Engineer: The target is an HNH nuclease domain-containing protein: MDAALTRLVWQRAKGCCEYCQTPQAADEIAFQIDHVMARKHGGPTTVDNLCLSCFHCNSSKGSDIATLAPRTRRLVPLFNPRRQEWPRHFRWEGAYQVGRTQIGDATIVLLKINDPFRVDLRETLIEEGVFPPV

The starting binder is: DRNMTYEELVEESRANAAYMDPARLEGLLEVAEGMGPRKRNLFLYFVLDLVKDRRAKGEAAEAAQ

Modelled complex:
């Protein structure tokens, strides 16, 4: 992937994971440029299908583009940072990411966003006054 | 529930990593070593969940063949 595209994706995300908003500066593991729709599903390597994701979101998502909503058990797409607005699907309640929609709820569960390690990290950042991002 | 030792978490992660690149797993275990004890175990629980999820997906795919 060319350097200009790499710079665009990082700058657009402001160095934060586009799923859980964790800043790269807070994480010891380098964030990755991720395909919203994985290449194995025909997802193109273009600005409209790329996002910045932390290790935890990237590894948990894998190539998935949809999952079962927790309460209704309906198949719903994962949150798409290229087509959807983060605040319409999520909010912060302390260090916990909380869904506003079935898509938001399903994304949180599949990506393990509220795993105890990740909550502990965000609690530290909140105490330091640097989370959530403005 | 979450009462495994560091050594148990490492051993269990390796035992369940049949569907993960071995170099990738060892890299994650190295990152864990650099953490303080409490943070390390929390991180390793995430790693264990990750390897178990990948094992379950891999076994399901093979069963469907």
């Amino acid at each position: 992937m060319d350097a200009a595209l790499t710079r665009l994706v990082w700058q657009r995300a402001k160095g934060c994971c586009e799923y859980c908003q964790t800043p790269q500066a807070a994480d010891e593991i380098a964030f990755q440029i991720d395909h919203v729709m994985a290449r194995k599903h025909g997802g193109p390597t273009t600005v409209d299908n790329l996002c910045l994701s932390c290790f935890h979101c990237n590894s948990s998502k894998g190539s998935d583009i949809a999952t079962l909503a927790p309460r209704t058990r309906r198949l719903v797409p994962l949150f798409n940072p290229r087509r959807q607005e983060w605040p319409r699907h999520f909010r912060w309640e302390g260090a916990y990411q909380v869904g506003r929609t079935q898509i938001g709820d399903a994304t949180i569960v599949l990506l393990k966003i509220n795993d105890p390690f990740r909550v502990d990290l965000r609690e530290t950042l909140i105490e330091e006054g640097v989370f959530p991002p403005v | 529930d979450r009462n495994m030792t560091y050594e148990e978490l490492v051993e269990e992660s390796r035992a369940n990593a049949a569907y993960m690149d071995p170099a990738r797993l060892e890299g994650l275990l190295e990152v864990a070593e650099g953490m303080g004890p409490r943070k390390r175990n929390l991180f390793l629980y995430f790693v264990l969940d990750l390897v178990k999820d990948r094992r379950a997906k891999g076994e399901a795919a093979e069963a469907a063949q």

Analyst: All structures and all effects on binding here are computed, not measured.

Engineer: What do binder mutations R24L and D53E do together? R24, in helix 2, rests against target F55, and D53, in helix 3, forms a salt bridge with target K112.

Analyst: The variant is predicted to bind worse, so the start remains the running best. E53 keeps the bridge, but L24 only grazes target F55, which also loses binder F43 and gains binder L50. Neither mutation can be blamed alone.

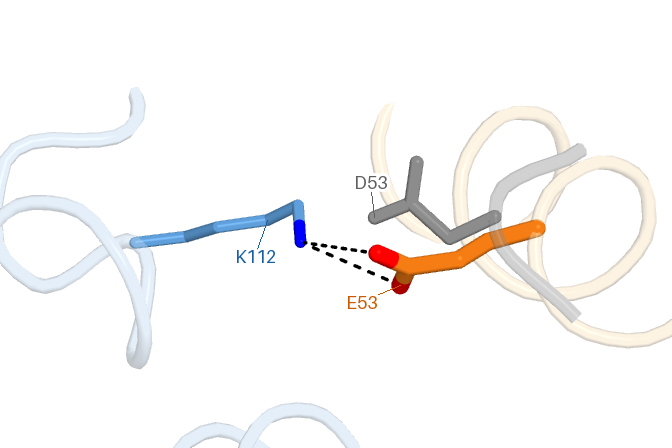
Binder D53E beside target K112, with the old side chain gray, the new one orange and the target blue. Only one of the repeated predictions is pictured each time, with dashes for its possible hydrogen bonds; the description keeps to bonds found in a majority of the models.

Engineer: What about F46W? Binder F46, in helix 3, touches target F55, H56, K112 and D115.

Analyst: Predicted affinity decreases, and the mutation is dropped. W46 trades target K112 for S59, while binder F43 loses target F55. The larger ring may disturb its neighbour's packing.

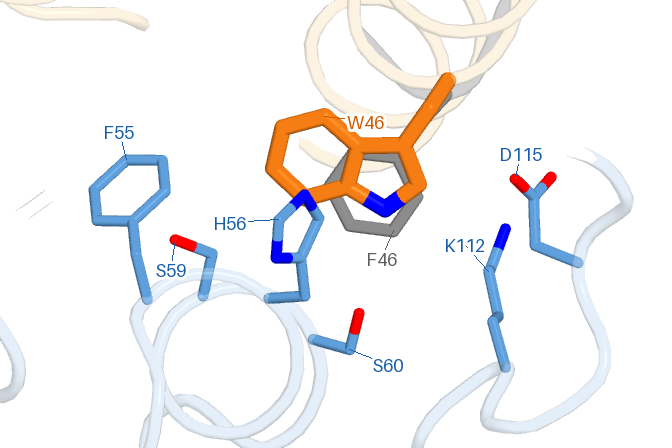
Binder F46W among target F55, H56, S59, K112 and D115.

Engineer: And F43M? This helix 3 ring lies against target I29, F55, H56 and F117.

Analyst: It comes out behind in the prediction, so F43 stays. Methionine keeps only target F117, and binder F46 loses target F55. A flexible chain probably cannot span this largely hydrophobic patch as a ring does.

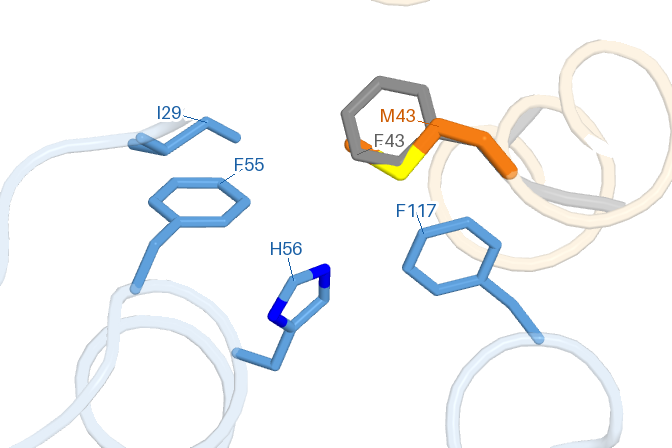
Binder F43M with target I29, F55, H56 and F117.

Engineer: Next door, binder L42 touches target F117 and D120. How does L42F fare?

Analyst: It is predicted to bind far worse and is discarded. No reliable bound arrangement emerges, so crowding by the ring is only a guess.

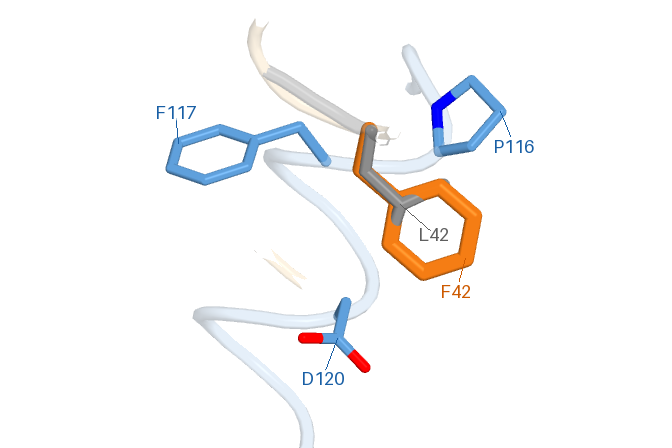
Binder L42F, overlaid on the earlier pose, near target P116, F117 and D120.

Engineer: What if F46L replaces the ring that meets target F55, H56, K112 and D115?

Analyst: Predicted affinity decreases sharply, so F46 remains. The binder's placement becomes uncertain. Leucine is hydrophobic too, but may lack the flat face that suits target F55 and H56.

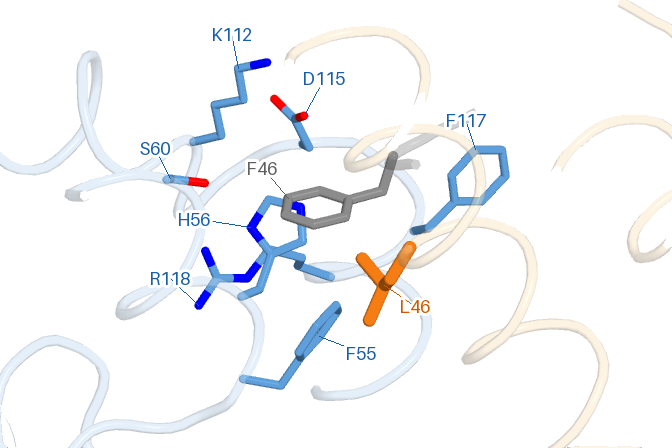
Binder F46L with target F55, H56, K112 and D115.

Engineer: And F46Q, facing those same target residues?

Analyst: That is expected to hurt badly and is dropped. There is no dependable complex to inspect, but a polar amide is plausibly a poor substitute for aromatic packing.

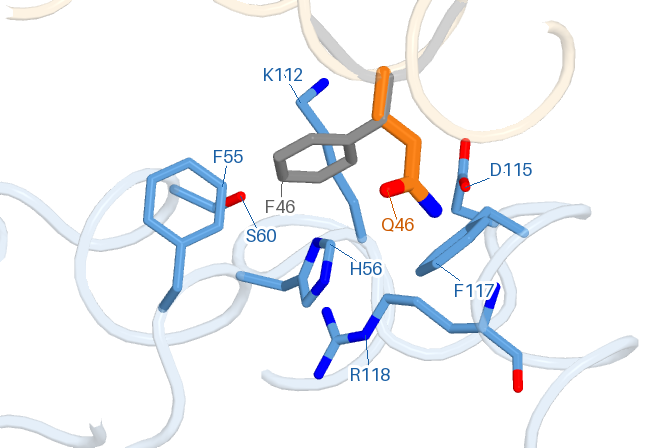
Binder F46Q, overlaid on the earlier pose, near target F55, H56, K112 and D115.

Engineer: How about L42A, shortening the leucine that lies against target F117 and D120?

Analyst: It falls far behind in the prediction, with no settled binding position, so L42 stays. Since both larger and smaller replacements lose, this spot probably needs a close fit.

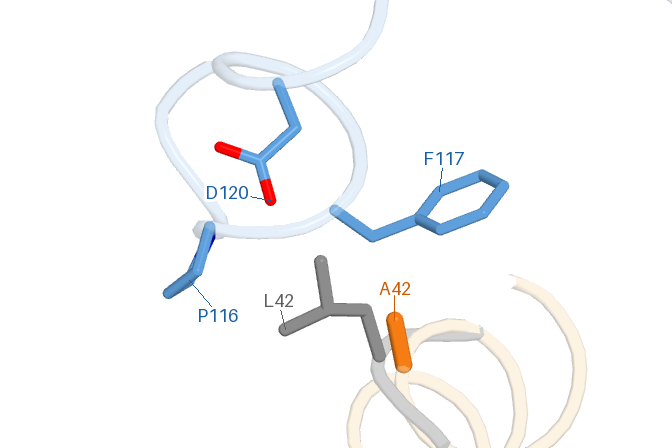
Binder L42A beside target P116, F117 and D120.

Engineer: Take R2K with F46I. Binder R2, in a loop, pairs with target D115 and touches P116, while binder F46 meets target F55, H56, K112 and D115.

Analyst: The pair is predicted to bind much worse, and neither is kept. The binder cannot be placed reliably. The other changes at 46 make isoleucine suspect, but the two effects are not separated.

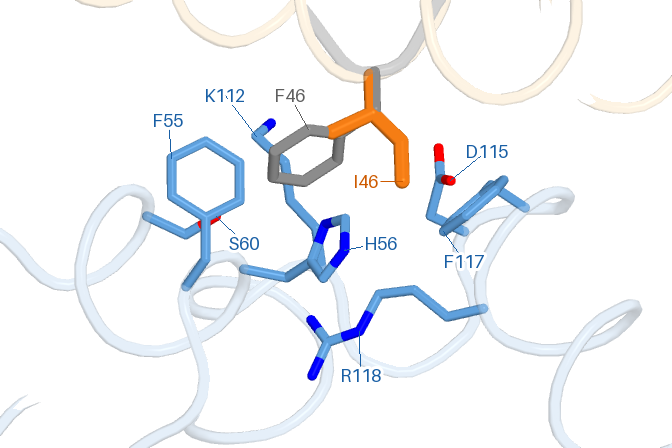
Binder F46I, overlaid on the earlier pose, near target F55, H56, K112 and D115.

Engineer: What does R2V do alone, where arginine meets target D115 and P116?

Analyst: Predicted affinity decreases steeply, so R2 stays. The new contacts are uncertain, but valine cannot form a salt bridge, which may explain the loss.

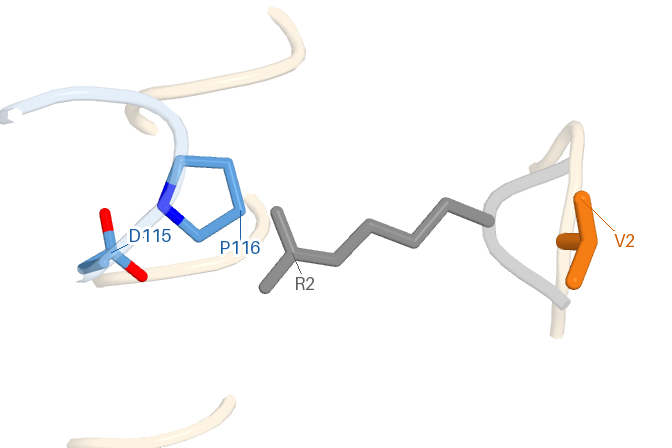
Binder R2V, overlaid on the earlier pose, near target D115 and P116.

Engineer: F46Y adds a hydroxyl to the ring against target F55, H56, K112 and D115. What follows?

Analyst: It is expected to hurt greatly and is set aside. No clear binding mode remains. Aromatic character alone seems insufficient, perhaps because the hydroxyl lacks room or a partner.

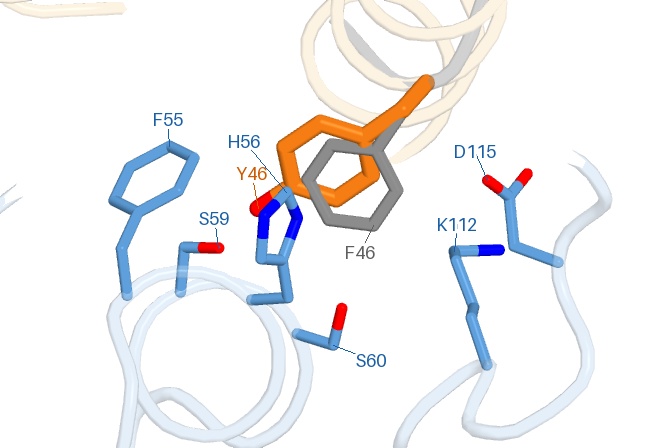
Binder F46Y, overlaid on the earlier pose, near target F55, H56, K112 and D115.

Engineer: And R2K with F46W, changing both the arginine at target D115 and P116 and the ring at target F55, H56, K112 and D115?

Analyst: This variant comes out far behind in the prediction, lacks a trustworthy pose and is dropped. F46W alone loses less, suggesting that lysine cannot replace arginine's broad, hydrogen-bonding tip here despite sharing its charge.

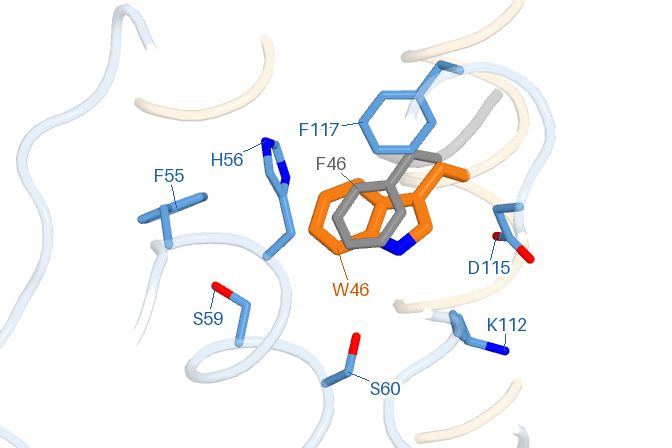
Binder F46W with target F55, H56, S59, K112 and D115.

Engineer: Binder M35 sits in a loop and touches target F117. What about M35Y?

Analyst: It is predicted to bind better and becomes the running best. Y35 keeps target F117 and also reaches target E28, although binder F43 loses target F55. A ring with a polar tip may suit a site between aromatic and acidic residues.

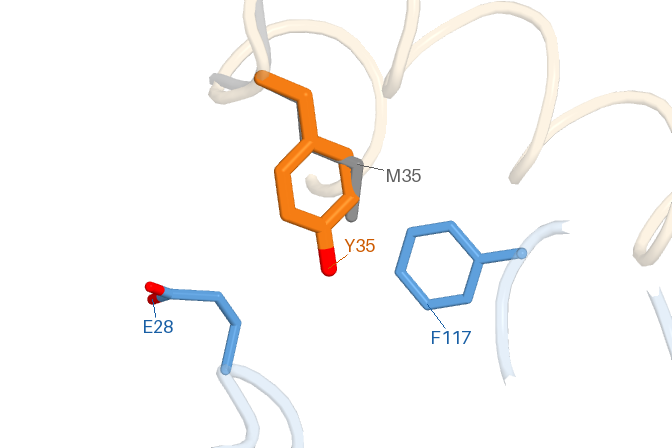
Binder M35Y with target E28 and F117.

Engineer: In that design, binder K39 in helix 3 forms a salt bridge with target D120. What does K39R do?

Analyst: Predicted affinity increases, and R39 joins Y35 in the running best. It keeps the bridge, lies against target F117 and L121, and hydrogen-bonds to target T124 and the backbone of D120. Arginine's reach and extra hydrogen-bond donors probably let it engage more of this target helix.

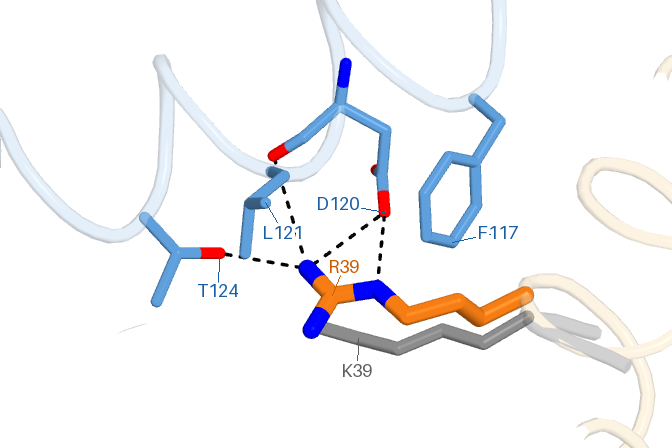
Binder K39R with target F117, D120, L121 and T124.

Engineer: How about R2L with K57N? Binder R2 now touches only target P116, and binder K57, in helix 3, pairs with target D64.

Analyst: Together they are expected to hurt, so both are dropped. Neither new residue holds a lasting contact. Binder D49 exchanges its unfavorable closeness to target D115 for a salt bridge with target K112, apparently too little to compensate.

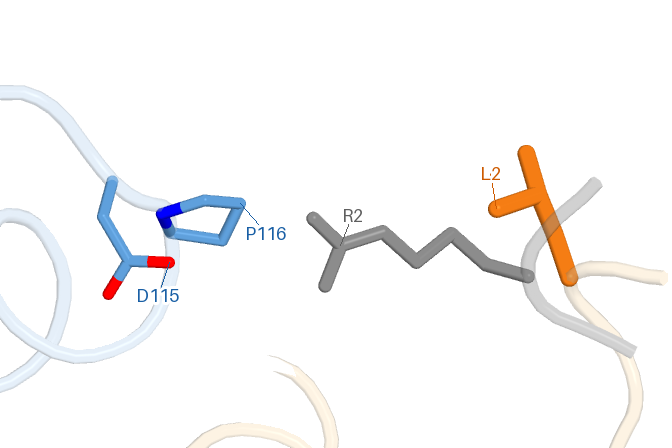
Binder R2L near target D115 and P116.

Engineer: And F46H, where phenylalanine still meets target F55, H56, K112 and D115?

Analyst: The variant is predicted to bind far worse, leaving the running best unchanged. Its position on the target is unresolved. Histidine's ring may be too small and polar.

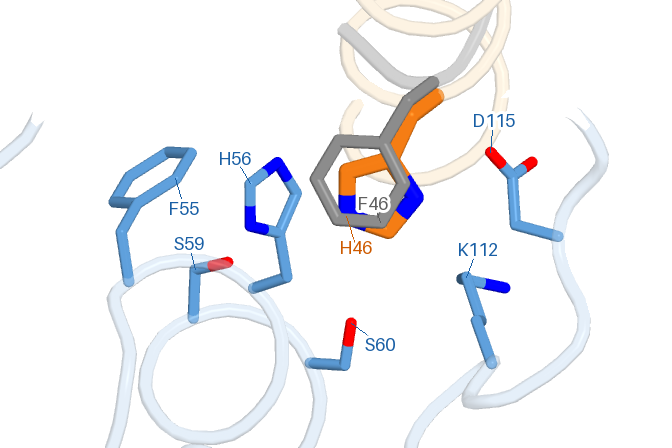
Binder F46H, overlaid on the earlier pose, near target F55, H56, K112 and D115.

Engineer: What about R24L with F46W? Both old residues touch target F55, and binder F46 also meets target H56, K112 and D115.

Analyst: The pair comes out ahead in the prediction, and both enter the running best. L24 rests on target F55, while W46 contacts target F55, H56, S59 and D115. Both mutations appear in earlier losing variants, so they may complement each other around F55 or depend on binder Y35 and R39. The contacts do not settle which.

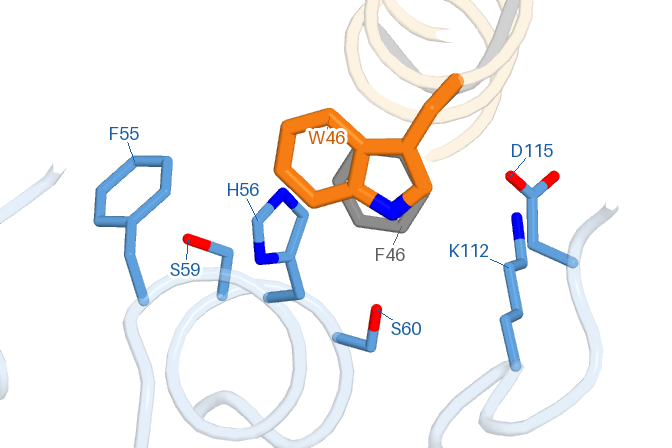
Binder F46W among target F55, H56, S59, K112 and D115.

Engineer: And R39Y? Binder R39 touches target F117 and L121, pairs with D120, and hydrogen-bonds to that residue's backbone and to T124.

Analyst: Predicted affinity decreases greatly, so R39 stays. No credible complex emerges. Tyrosine lacks the positive charge and probably cannot reproduce the hydrogen bonds.

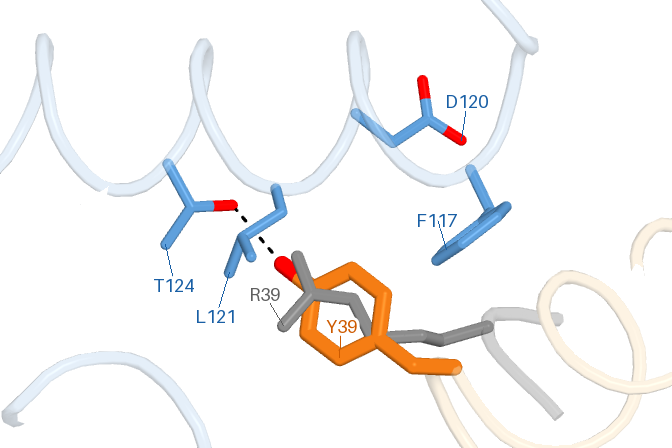
Binder R39Y with target F117, D120, L121 and T124.

Engineer: Which design is best overall?

Analyst: The one carrying R24L, M35Y, K39R and F46W. It is predicted to bind far better than the start, and its interface is modelled with confidence.

Its sequence is: DRNMTYEELVEESRANAAYMDPALLEGLLEVAEGYGPRRRNLFLYWVLDLVKDRRAKGEAAEAAQ

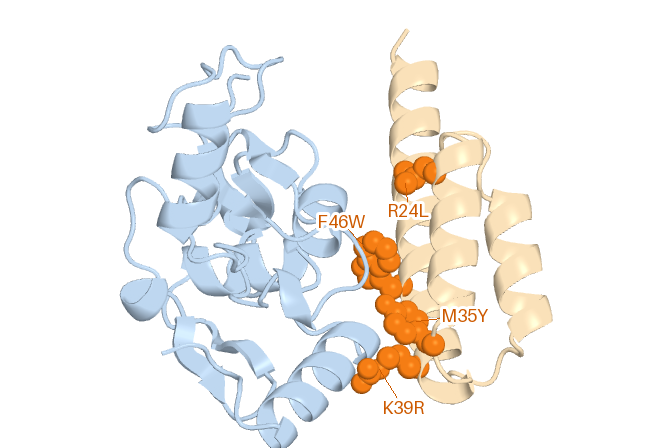
The final complex, with the target pale blue, the binder pale orange and side chains that differ from the start as orange spheres.

Engineer: What does this target want from a binder?

Analyst: The predictions favor hydrophobic packing around target F55, I29 and F117. Binder L24, L28 and W46 cover F55, binder V31 and F43 meet I29, and binder Y35, L42 and F43 gather at F117. Binder position 42 prefers leucine's size, and 35 and 43 prefer rings over methionine. Position 46 takes phenylalanine or tryptophan, the latter coming out ahead only alongside L24, Y35 and R39.

They also favor arginines facing the target's acids: binder R2 at D115, and binder R39 at D120, which the unvaried binder R38 also bridges. They argue against aliphatic or polar residues, even tyrosine, at 46, alanine or phenylalanine at 42, and giving up arginine at 2 or 39.